# Binding a PAD1/JAB1 protease with a helical minibinder

The target is a metal-dependent protease of the PAD1/JAB1 superfamily from Nitrososphaerota, possibly one domain of a larger protein.

Target sequence: MNILVLGGNTRELLSSHAAASEPHESCALLFGDEQEDRTVVREVYPARNADESPVSFSISPEELIRGYVKAGEMGLDVVGIFHSHPSSEAAPSGKDRQYMITNPVPWLIYSGIDGSFRAYILDGDIAEIRVC

Starting binder, 81 residues: QRVEEIRRAVAKLMERILRAFRHFELDEDTEGKYRELEEIVEEAREMLREDDIEEEELEERLAKFILRMMRLVLEAAEEQQ

Here is the predicted structure of the unmutated complex.
């Protein structure tokens, strides 16, 4: 079973990024390592929300490539994708679910309403995983 | 070398998109889309063998392959929902 570990100042960096992006959804790539029983986030790579929308997000293919290159240069992998919901709970929307299929890594969602972080994986269907 | 970093990054990204098809039930339509994805990967590999391309131009051209792959996966997902 997967656990997503947010190392260092990851929570603070992501909540600040989300706040700075309001009223739009924010997004980021999460760099780190996959271990036997967990995924550890070590770095945050902020990304531009190509939708520029308060209710949806996308990361351009160009920016995805740049992020993957940067992770490799740091000796890390892209181990997750983050986005924020400024005005709703930290649960994937229908639009989120479609995008998750093309990026089958753990997803971390932050809610601007209650400040919570929740994470999900695609395992046949969408399943919530623990955030530590 | 920067070109090698781009090559590794795109290969990993393409591999992950290909693996997304493990979540679909296979029928004639999804098998056809999977073969199209494999063809796109082969086209990208051939382009990566070119030595004269500027790094930024290479990135832009590879992004087009990634976009095509993502669209195919999304189409398959919509049809099975």
């Amino acid at each position: 079973m997967n656990i997503l570990v947010l190392g260092g100042n990851t929570r603070e960096l992501l909540s600040s990024h989300a706040a700075a992006s309001e009223p739009h959804e924010s997004c980021a790539l999460l760099f780190g390592d996959e271990q036997e029983d967990r995924t550890v986030v070590r770095e945050v790579y902020p990304a531009r929300n190509a939708d520029e929308s308060p209710v949806s997000f996308s990361i351009s293919p160009e920016e995805l490539i740049r992020g993957y290159v940067k992770a490799g240069e740091m000796g890390l992998d892209v181990v997750g994708i983050f986005h924020s919901h400024p005005s709703s709970e930290a649960a994937p929307s229908g639009k989120d679910r479609q995008y998750m299929i093309t990026n089958p890594v753990p997803w971390l969602i932050y809610s601007g309403i209650d400040g919570s972080f929740r994470a999900y994986i695609l395992d046949g269907d969408i399943a919530e995983i623990r955030v530590c | 070398q920067r070109v090698e970093e781009i090559r590794r990054a795109v290969a990993k990204l393409m591999e992950r998109i290909l693996r997304a098809f493990r979540h679909f039930e296979l029928d004639e339509d999804t098998e056809g889309k999977y073969r199209e994805l494999e063809e796109i990967v082969e086209e990208a590999r051939e382009m990566l063998r070119e030595d004269d391309i500027e790094e930024e131009e290479l990135e832009e051209r590879l992004a087009k392959f990634i976009l095509r792959m993502m669209r195919l996966v999304l189409e398959a997902a919509e049809e099975q929902q």

The target's site includes a helix bearing Pro61, Leu64, Ile65, Tyr68 and Val69, with charges at Glu62, Arg66 and Glu73. Nearby lie Asp77 on a strand, Ile101 and Thr102 on another helix, and Pro104 in a loop. The binder meets this surface with its first and third helices.

All structures and outcomes here are computed, so each verdict reflects a prediction and not a laboratory measurement. Each round mutates the baseline, the best binder so far, and is compared with it.

## Round 1: Ile17Leu

Binder Ile17, in the first helix, only grazes target Thr102. With leucine, predicted affinity is essentially unchanged, and the baseline stays. Leu17 rests more fully against Thr102, but binder Met70 loses target Tyr99, so the changes may cancel.

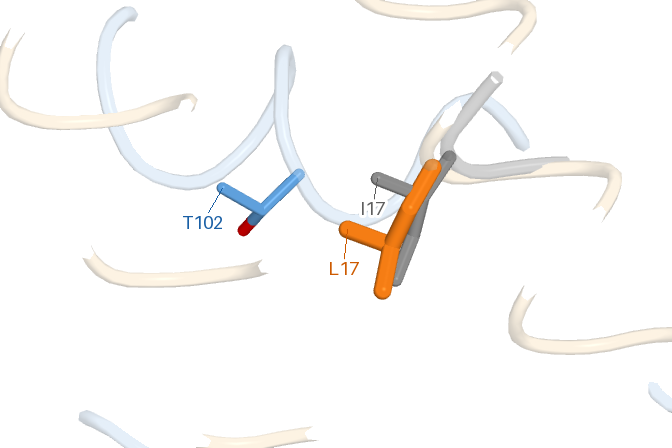
Ile17Leu beside target Thr102, with the old side chain gray, the new one orange and target residues blue. Dashes in these pictures mark polar contacts in a single prediction; the text goes by what most predictions agree on, which may be fewer bonds.

## Round 2: Val73Ile/Leu74Met

In the binder's third helix, Val73 contacts target Thr102, and Leu74 contacts Gln98 and Thr102. The double mutant is level by the score and is not kept. Ile73 holds the same contact, while Met74 draws back from both partners. Slightly different hydrophobic shapes seem to be tolerated here.

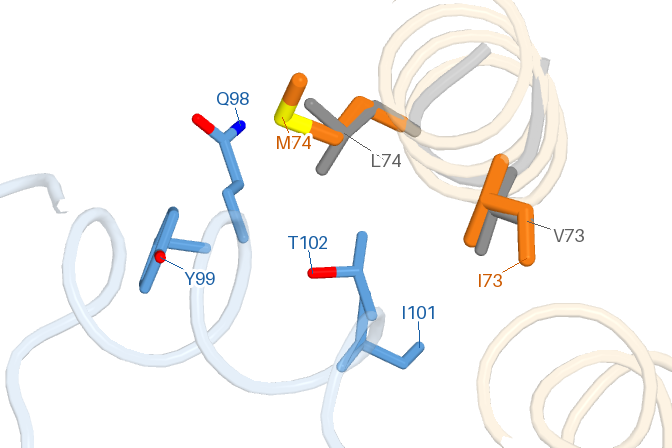
Val73Ile/Leu74Met near target Gln98, Ile101 and Thr102.

## Round 3: Leu13Trp/Ala63Leu

Binder Leu13 lies against target Tyr68, and Ala63 against target Pro61 and Glu62. The calculation disfavors this pair. Trp13 adds target Leu64 and a hydrogen bond to the Thr102 backbone, and Leu63 reaches Ile65. However, binder Val10 loses Ile65, and Lys12 and Arg16 no longer pack against Tyr68. The added bulk probably displaces neighbors, though either mutation could be responsible.

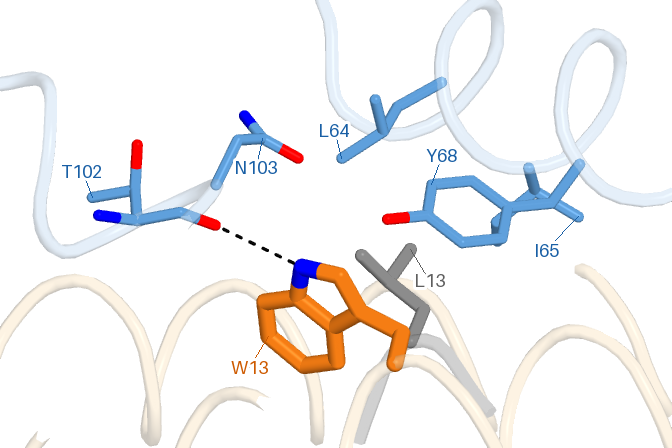
Leu13Trp among target Leu64, Tyr68 and Thr102.

## Round 4: Glu5Arg/Ala9Lys

Binder Glu5 sits against target Glu73, and Ala9 against target Tyr68 and Val69. Predicted affinity is much lower, and the model cannot place the variant reliably. No new contacts can be read. Arginine should suit an acidic neighbor, so a lysine charge pressed against a nonpolar patch is the likelier culprit, but this is conjecture.

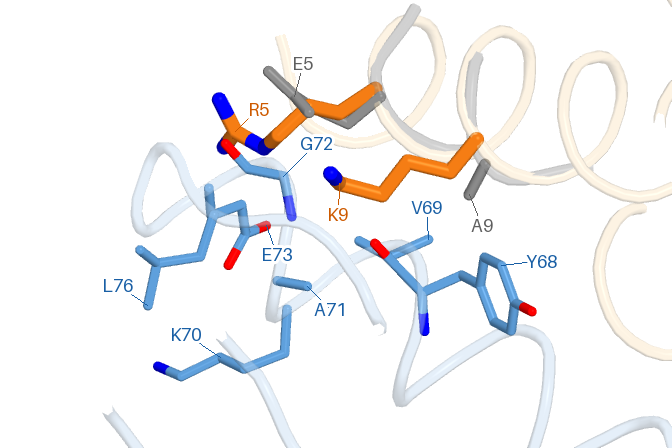
Glu5Arg/Ala9Lys, laid onto the baseline's pose, near target Tyr68, Val69 and Glu73.

## Round 5: Glu5Lys/Leu13Ile

Binder Glu5 faces the like charge of target Glu73, while Leu13 touches target Tyr68. The modelled interaction gets stronger, and this variant becomes the baseline.

Lys5 forms a salt bridge with Glu73, and Ile13 spans target Leu64, Ile65 and Tyr68. Binder Arg16 also gains a salt bridge to target Asp77. Replacing repulsion with attraction and covering more hydrophobic surface are both plausible causes, and their shares cannot be separated.

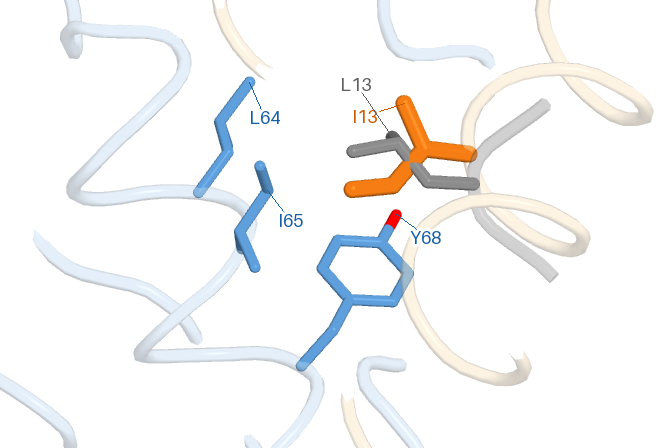
Leu13Ile against target Leu64, Ile65 and Tyr68.

## Round 6: Ala9Glu

Binder Ala9 contacts target Tyr68 and Val69. The calculation has no clear preference between alanine and glutamate, so alanine stays. Glu9 keeps both contacts, although binder Lys5 loses its salt bridge to target Glu73. The position can evidently accept a longer, charged side chain.

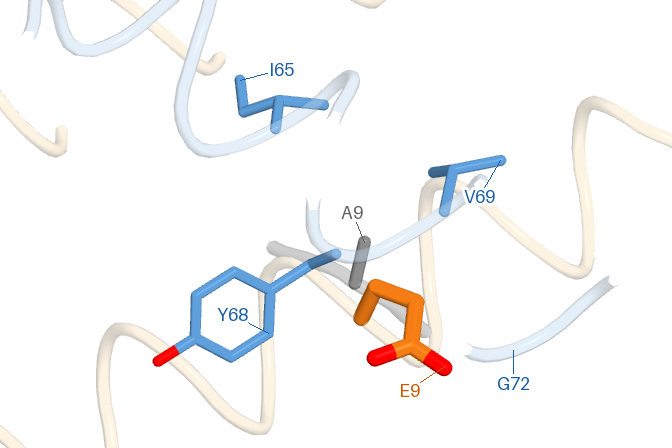
Ala9Glu beside target Tyr68 and Val69.

## Round 7: Arg2Met

Near the start of the binder, Arg2 forms a salt bridge with target Glu73. Methionine makes a comparable predicted binder and is not adopted. Met2 leans on target Val69 instead. The peripheral salt bridge may be worth little, or the nonpolar contact may compensate.

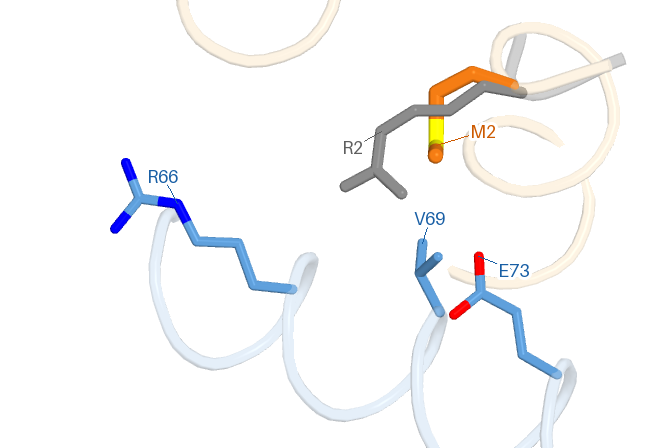
Arg2Met near target Val69 and Glu73.

## Round 8: Ala9Ile/Ile66Leu

Binder Ala9 meets target Tyr68 and Val69, and binder Ile66 meets target Pro61 and Ile65. The variant is far inferior by the score. Both new residues keep those partners, and Leu66 adds target Leu64, but binder Lys5 parts from Glu73 and Val10 from Ile65. Since glutamate fits at position 9, size alone is an unlikely explanation. Isoleucine's branching near the backbone, or the reshaped residue 66, may shift the helices.

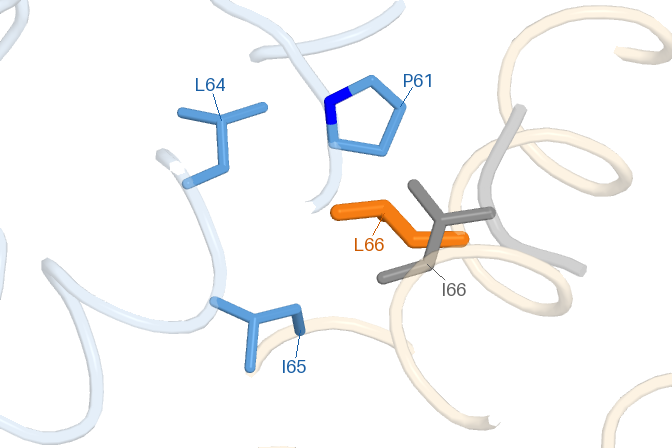
Ile66Leu against target Pro61, Leu64 and Ile65.

## Round 9: Val10Pro/Ala20Tyr

In the binder's first helix, Val10 touches target Ile65 and Ala20 touches target Pro104. The result is a much poorer predicted binder. Pro10 retains Ile65, and Tyr20 spreads across target Ile101, Pro104 and Leu122, yet the salt bridges from binder Lys5 and Arg16 disappear. Proline lacks the backbone hydrogen that a helix needs and may distort it, though the tyrosine could also contribute.

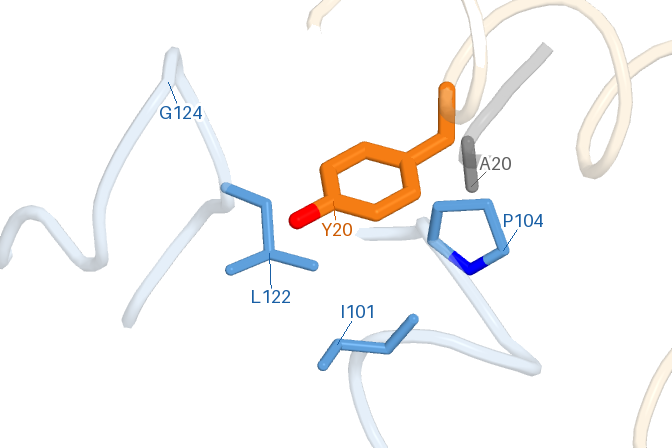
Ala20Tyr among target Ile101, Pro104 and Leu122.

## Round 10: Arg16Met/Leu62Ile

Binder Arg16 pairs with target Asp77, hydrogen bonds to Tyr68 and the Val78 backbone, and lies against Pro104 and Val105. Binder Leu62 just brushes target Ile65. Predicted affinity is lower with these mutations.

Met16 touches only target Asn103 and Pro104. Ile62 settles against Ile65, while binder Val10 and Glu59 lose that residue and Glu59 also loses its salt bridge to target Arg66. The cost may come from this rearrangement around Ile65, and cannot be assigned to the missing arginine alone.

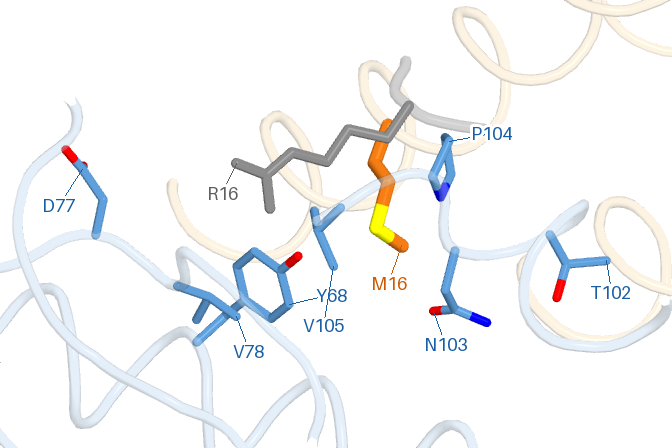
Arg16Met near target Tyr68, Asp77, Asn103 and Pro104.

## Round 11: Ala20Gln

Binder Ala20 rests on target Pro104. Glutamine leaves the modelled interaction about as strong, and the baseline stands. Gln20 keeps Pro104, contacts target Ile101 and hydrogen bonds to its backbone, while binder Phe24 loses Ile101. There appears to be room here, but little to gain from this substitution.

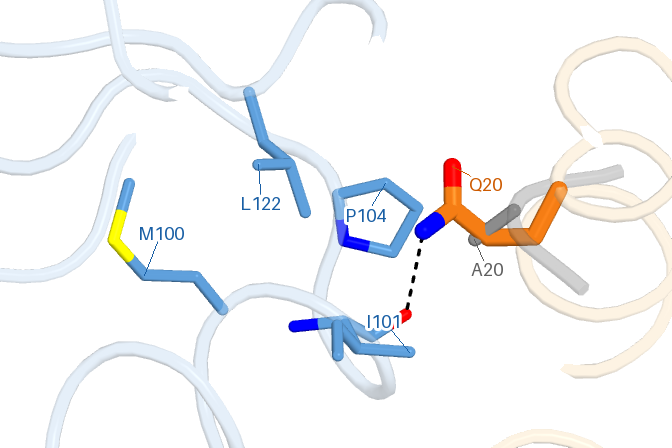
Ala20Gln beside target Ile101 and Pro104.

## Round 12: Arg2His/Arg16Val

Binder Arg2 pairs with target Glu73, and Arg16 makes its polar links to target Tyr68, Asp77 and Val78. The variant ties with the baseline by the score and is set aside. His2 only skims target Val69, and Val16 contacts Asn103 and Pro104. Arginine's network thus seems dispensable, perhaps because exposed polar bonds merely replace bonds to water. This points toward Leu62Ile, or methionine specifically, as the liability in round 10.

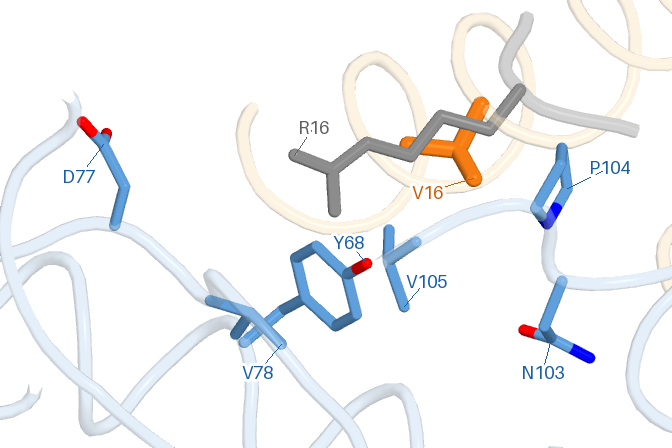
Arg16Val near target Asp77, Asn103 and Pro104.

## Round 13: Lys12Met

Binder Lys12 lies along target Tyr68 and forms a salt bridge with Asp77. Predicted affinity holds steady, so lysine remains. Met12 preserves the Tyr68 contact, while neither it nor binder Arg16 pairs with Asp77. Covering the aromatic ring may matter more than matching the charge.

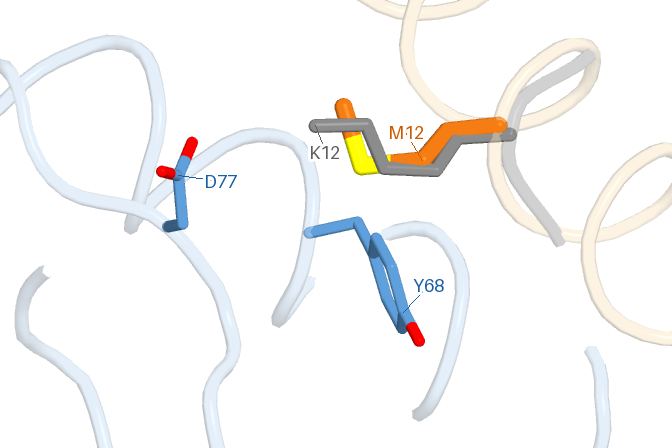
Lys12Met beside target Tyr68 and Asp77.

## Round 14: Glu59Ile

Binder Glu59, in the third helix, touches target Ile65 and forms a salt bridge with Arg66. Isoleucine is favored by the calculation and enters the baseline.

Ile59 nestles against target Glu62, Ile65 and Arg66. Binder Glu56 takes over the salt bridge, and Ile6 gains contact with target Val69. The likely benefit is better hydrophobic cover for Ile65, with one less negative charge near Glu62 and with Arg66 still paired.

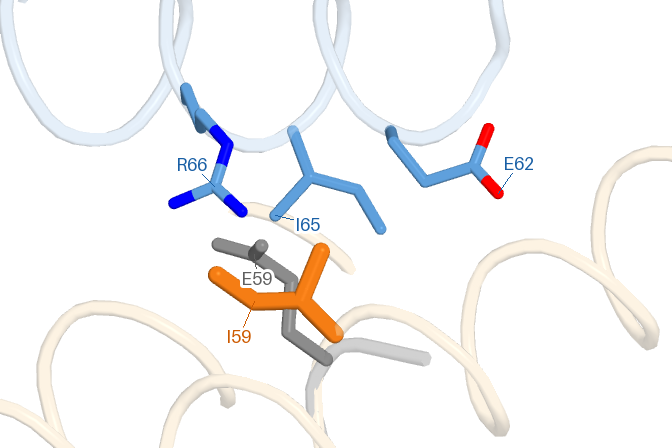
Glu59Ile against target Glu62, Ile65 and Arg66.

## Round 15: Ala63Val

Binder Ala63 sits close to target Pro61 and Glu62. With valine, the modelled interaction gets weaker. Val63 keeps both partners, but binder Ile59 loses Ile65, Glu56 loses Arg66, and Ile6 loses Val69. The larger side chain probably wedges the surfaces apart, consistent with the result for the Leu63 variant in round 3.

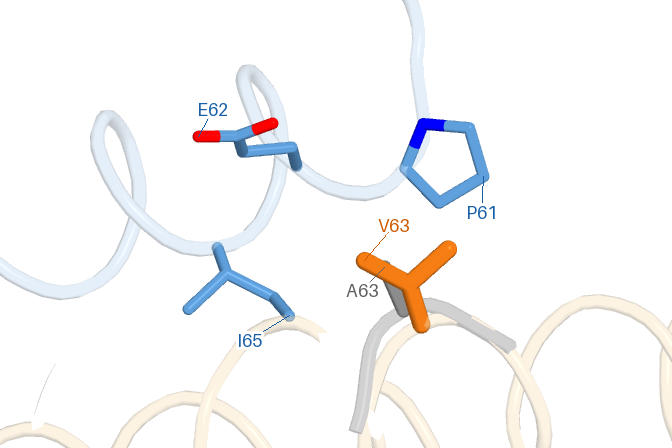
Ala63Val beside target Pro61 and Glu62.

## Round 16: Ile6Asp/Glu56Lys

Binder Ile6 contacts target Val69, and Glu56 pairs with target Arg66. This combination is a poorer predicted binder. Asp6 hardly reaches Val69, and Lys56 finds no lasting partner. Either the lost hydrophobic contact or the positive charge near Arg66 could account for the decline.

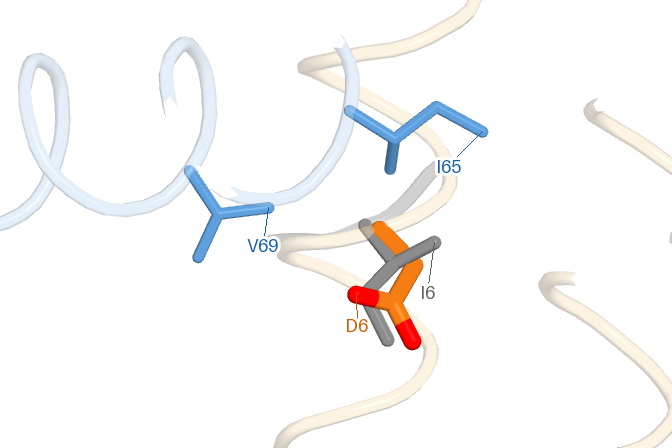
Ile6Asp near target Ile65 and Val69.

## The resulting design

The best design is the round 14 baseline, carrying Glu5Lys/Leu13Ile/Glu59Ile. Its predicted affinity is far higher than that of the starting binder, and its interface is modelled with confidence.

Final sequence: QRVEKIRRAVAKIMERILRAFRHFELDEDTEGKYRELEEIVEEAREMLREDDIEEEELIERLAKFILRMMRLVLEAAEEQQ

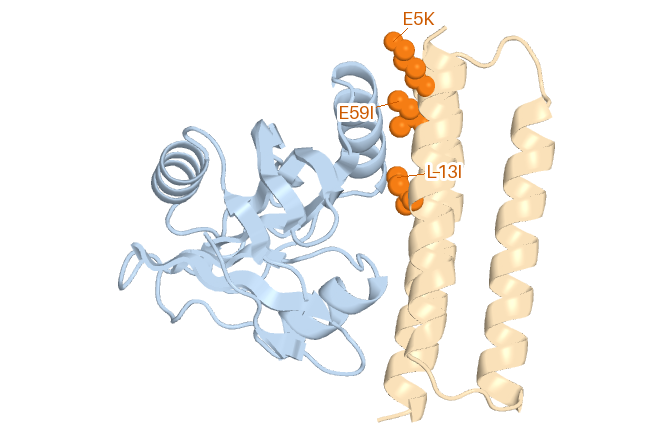
The final complex, with the target pale blue, the binder pale orange and the side chains that differ from the start as orange spheres.

## What this target wants

The predictions favor close hydrophobic cover of the target helix from Pro61 to Val69, especially Ile65. Binder Ile6, Val10, Ile13, Ile59, Ile66 and Leu67 provide it, with a small alanine at 63 allowing close approach. Binder Met70, Val73 and Leu74 extend the nonpolar contact to target Thr102.

At the rim, the favored design places Lys5 opposite target Glu73 and Glu56 opposite target Arg66, although neither pairing is tested alone. Binder positions 2, 12, 16, 17 and 20 each accept a substitution with little predicted change, so their particular contacts appear negotiable.

The clearest thing to avoid is extra bulk at binder position 63. Proline within the first helix, tryptophan at 13, lysine or isoleucine at 9, isoleucine at 62, leucine at 66, aspartate at 6 and lysine at 56 are also suspect, though each appears only in a disfavored double mutant. Throughout, the calculation tends to reward a new contact only when the neighboring fit around target Ile65 survives.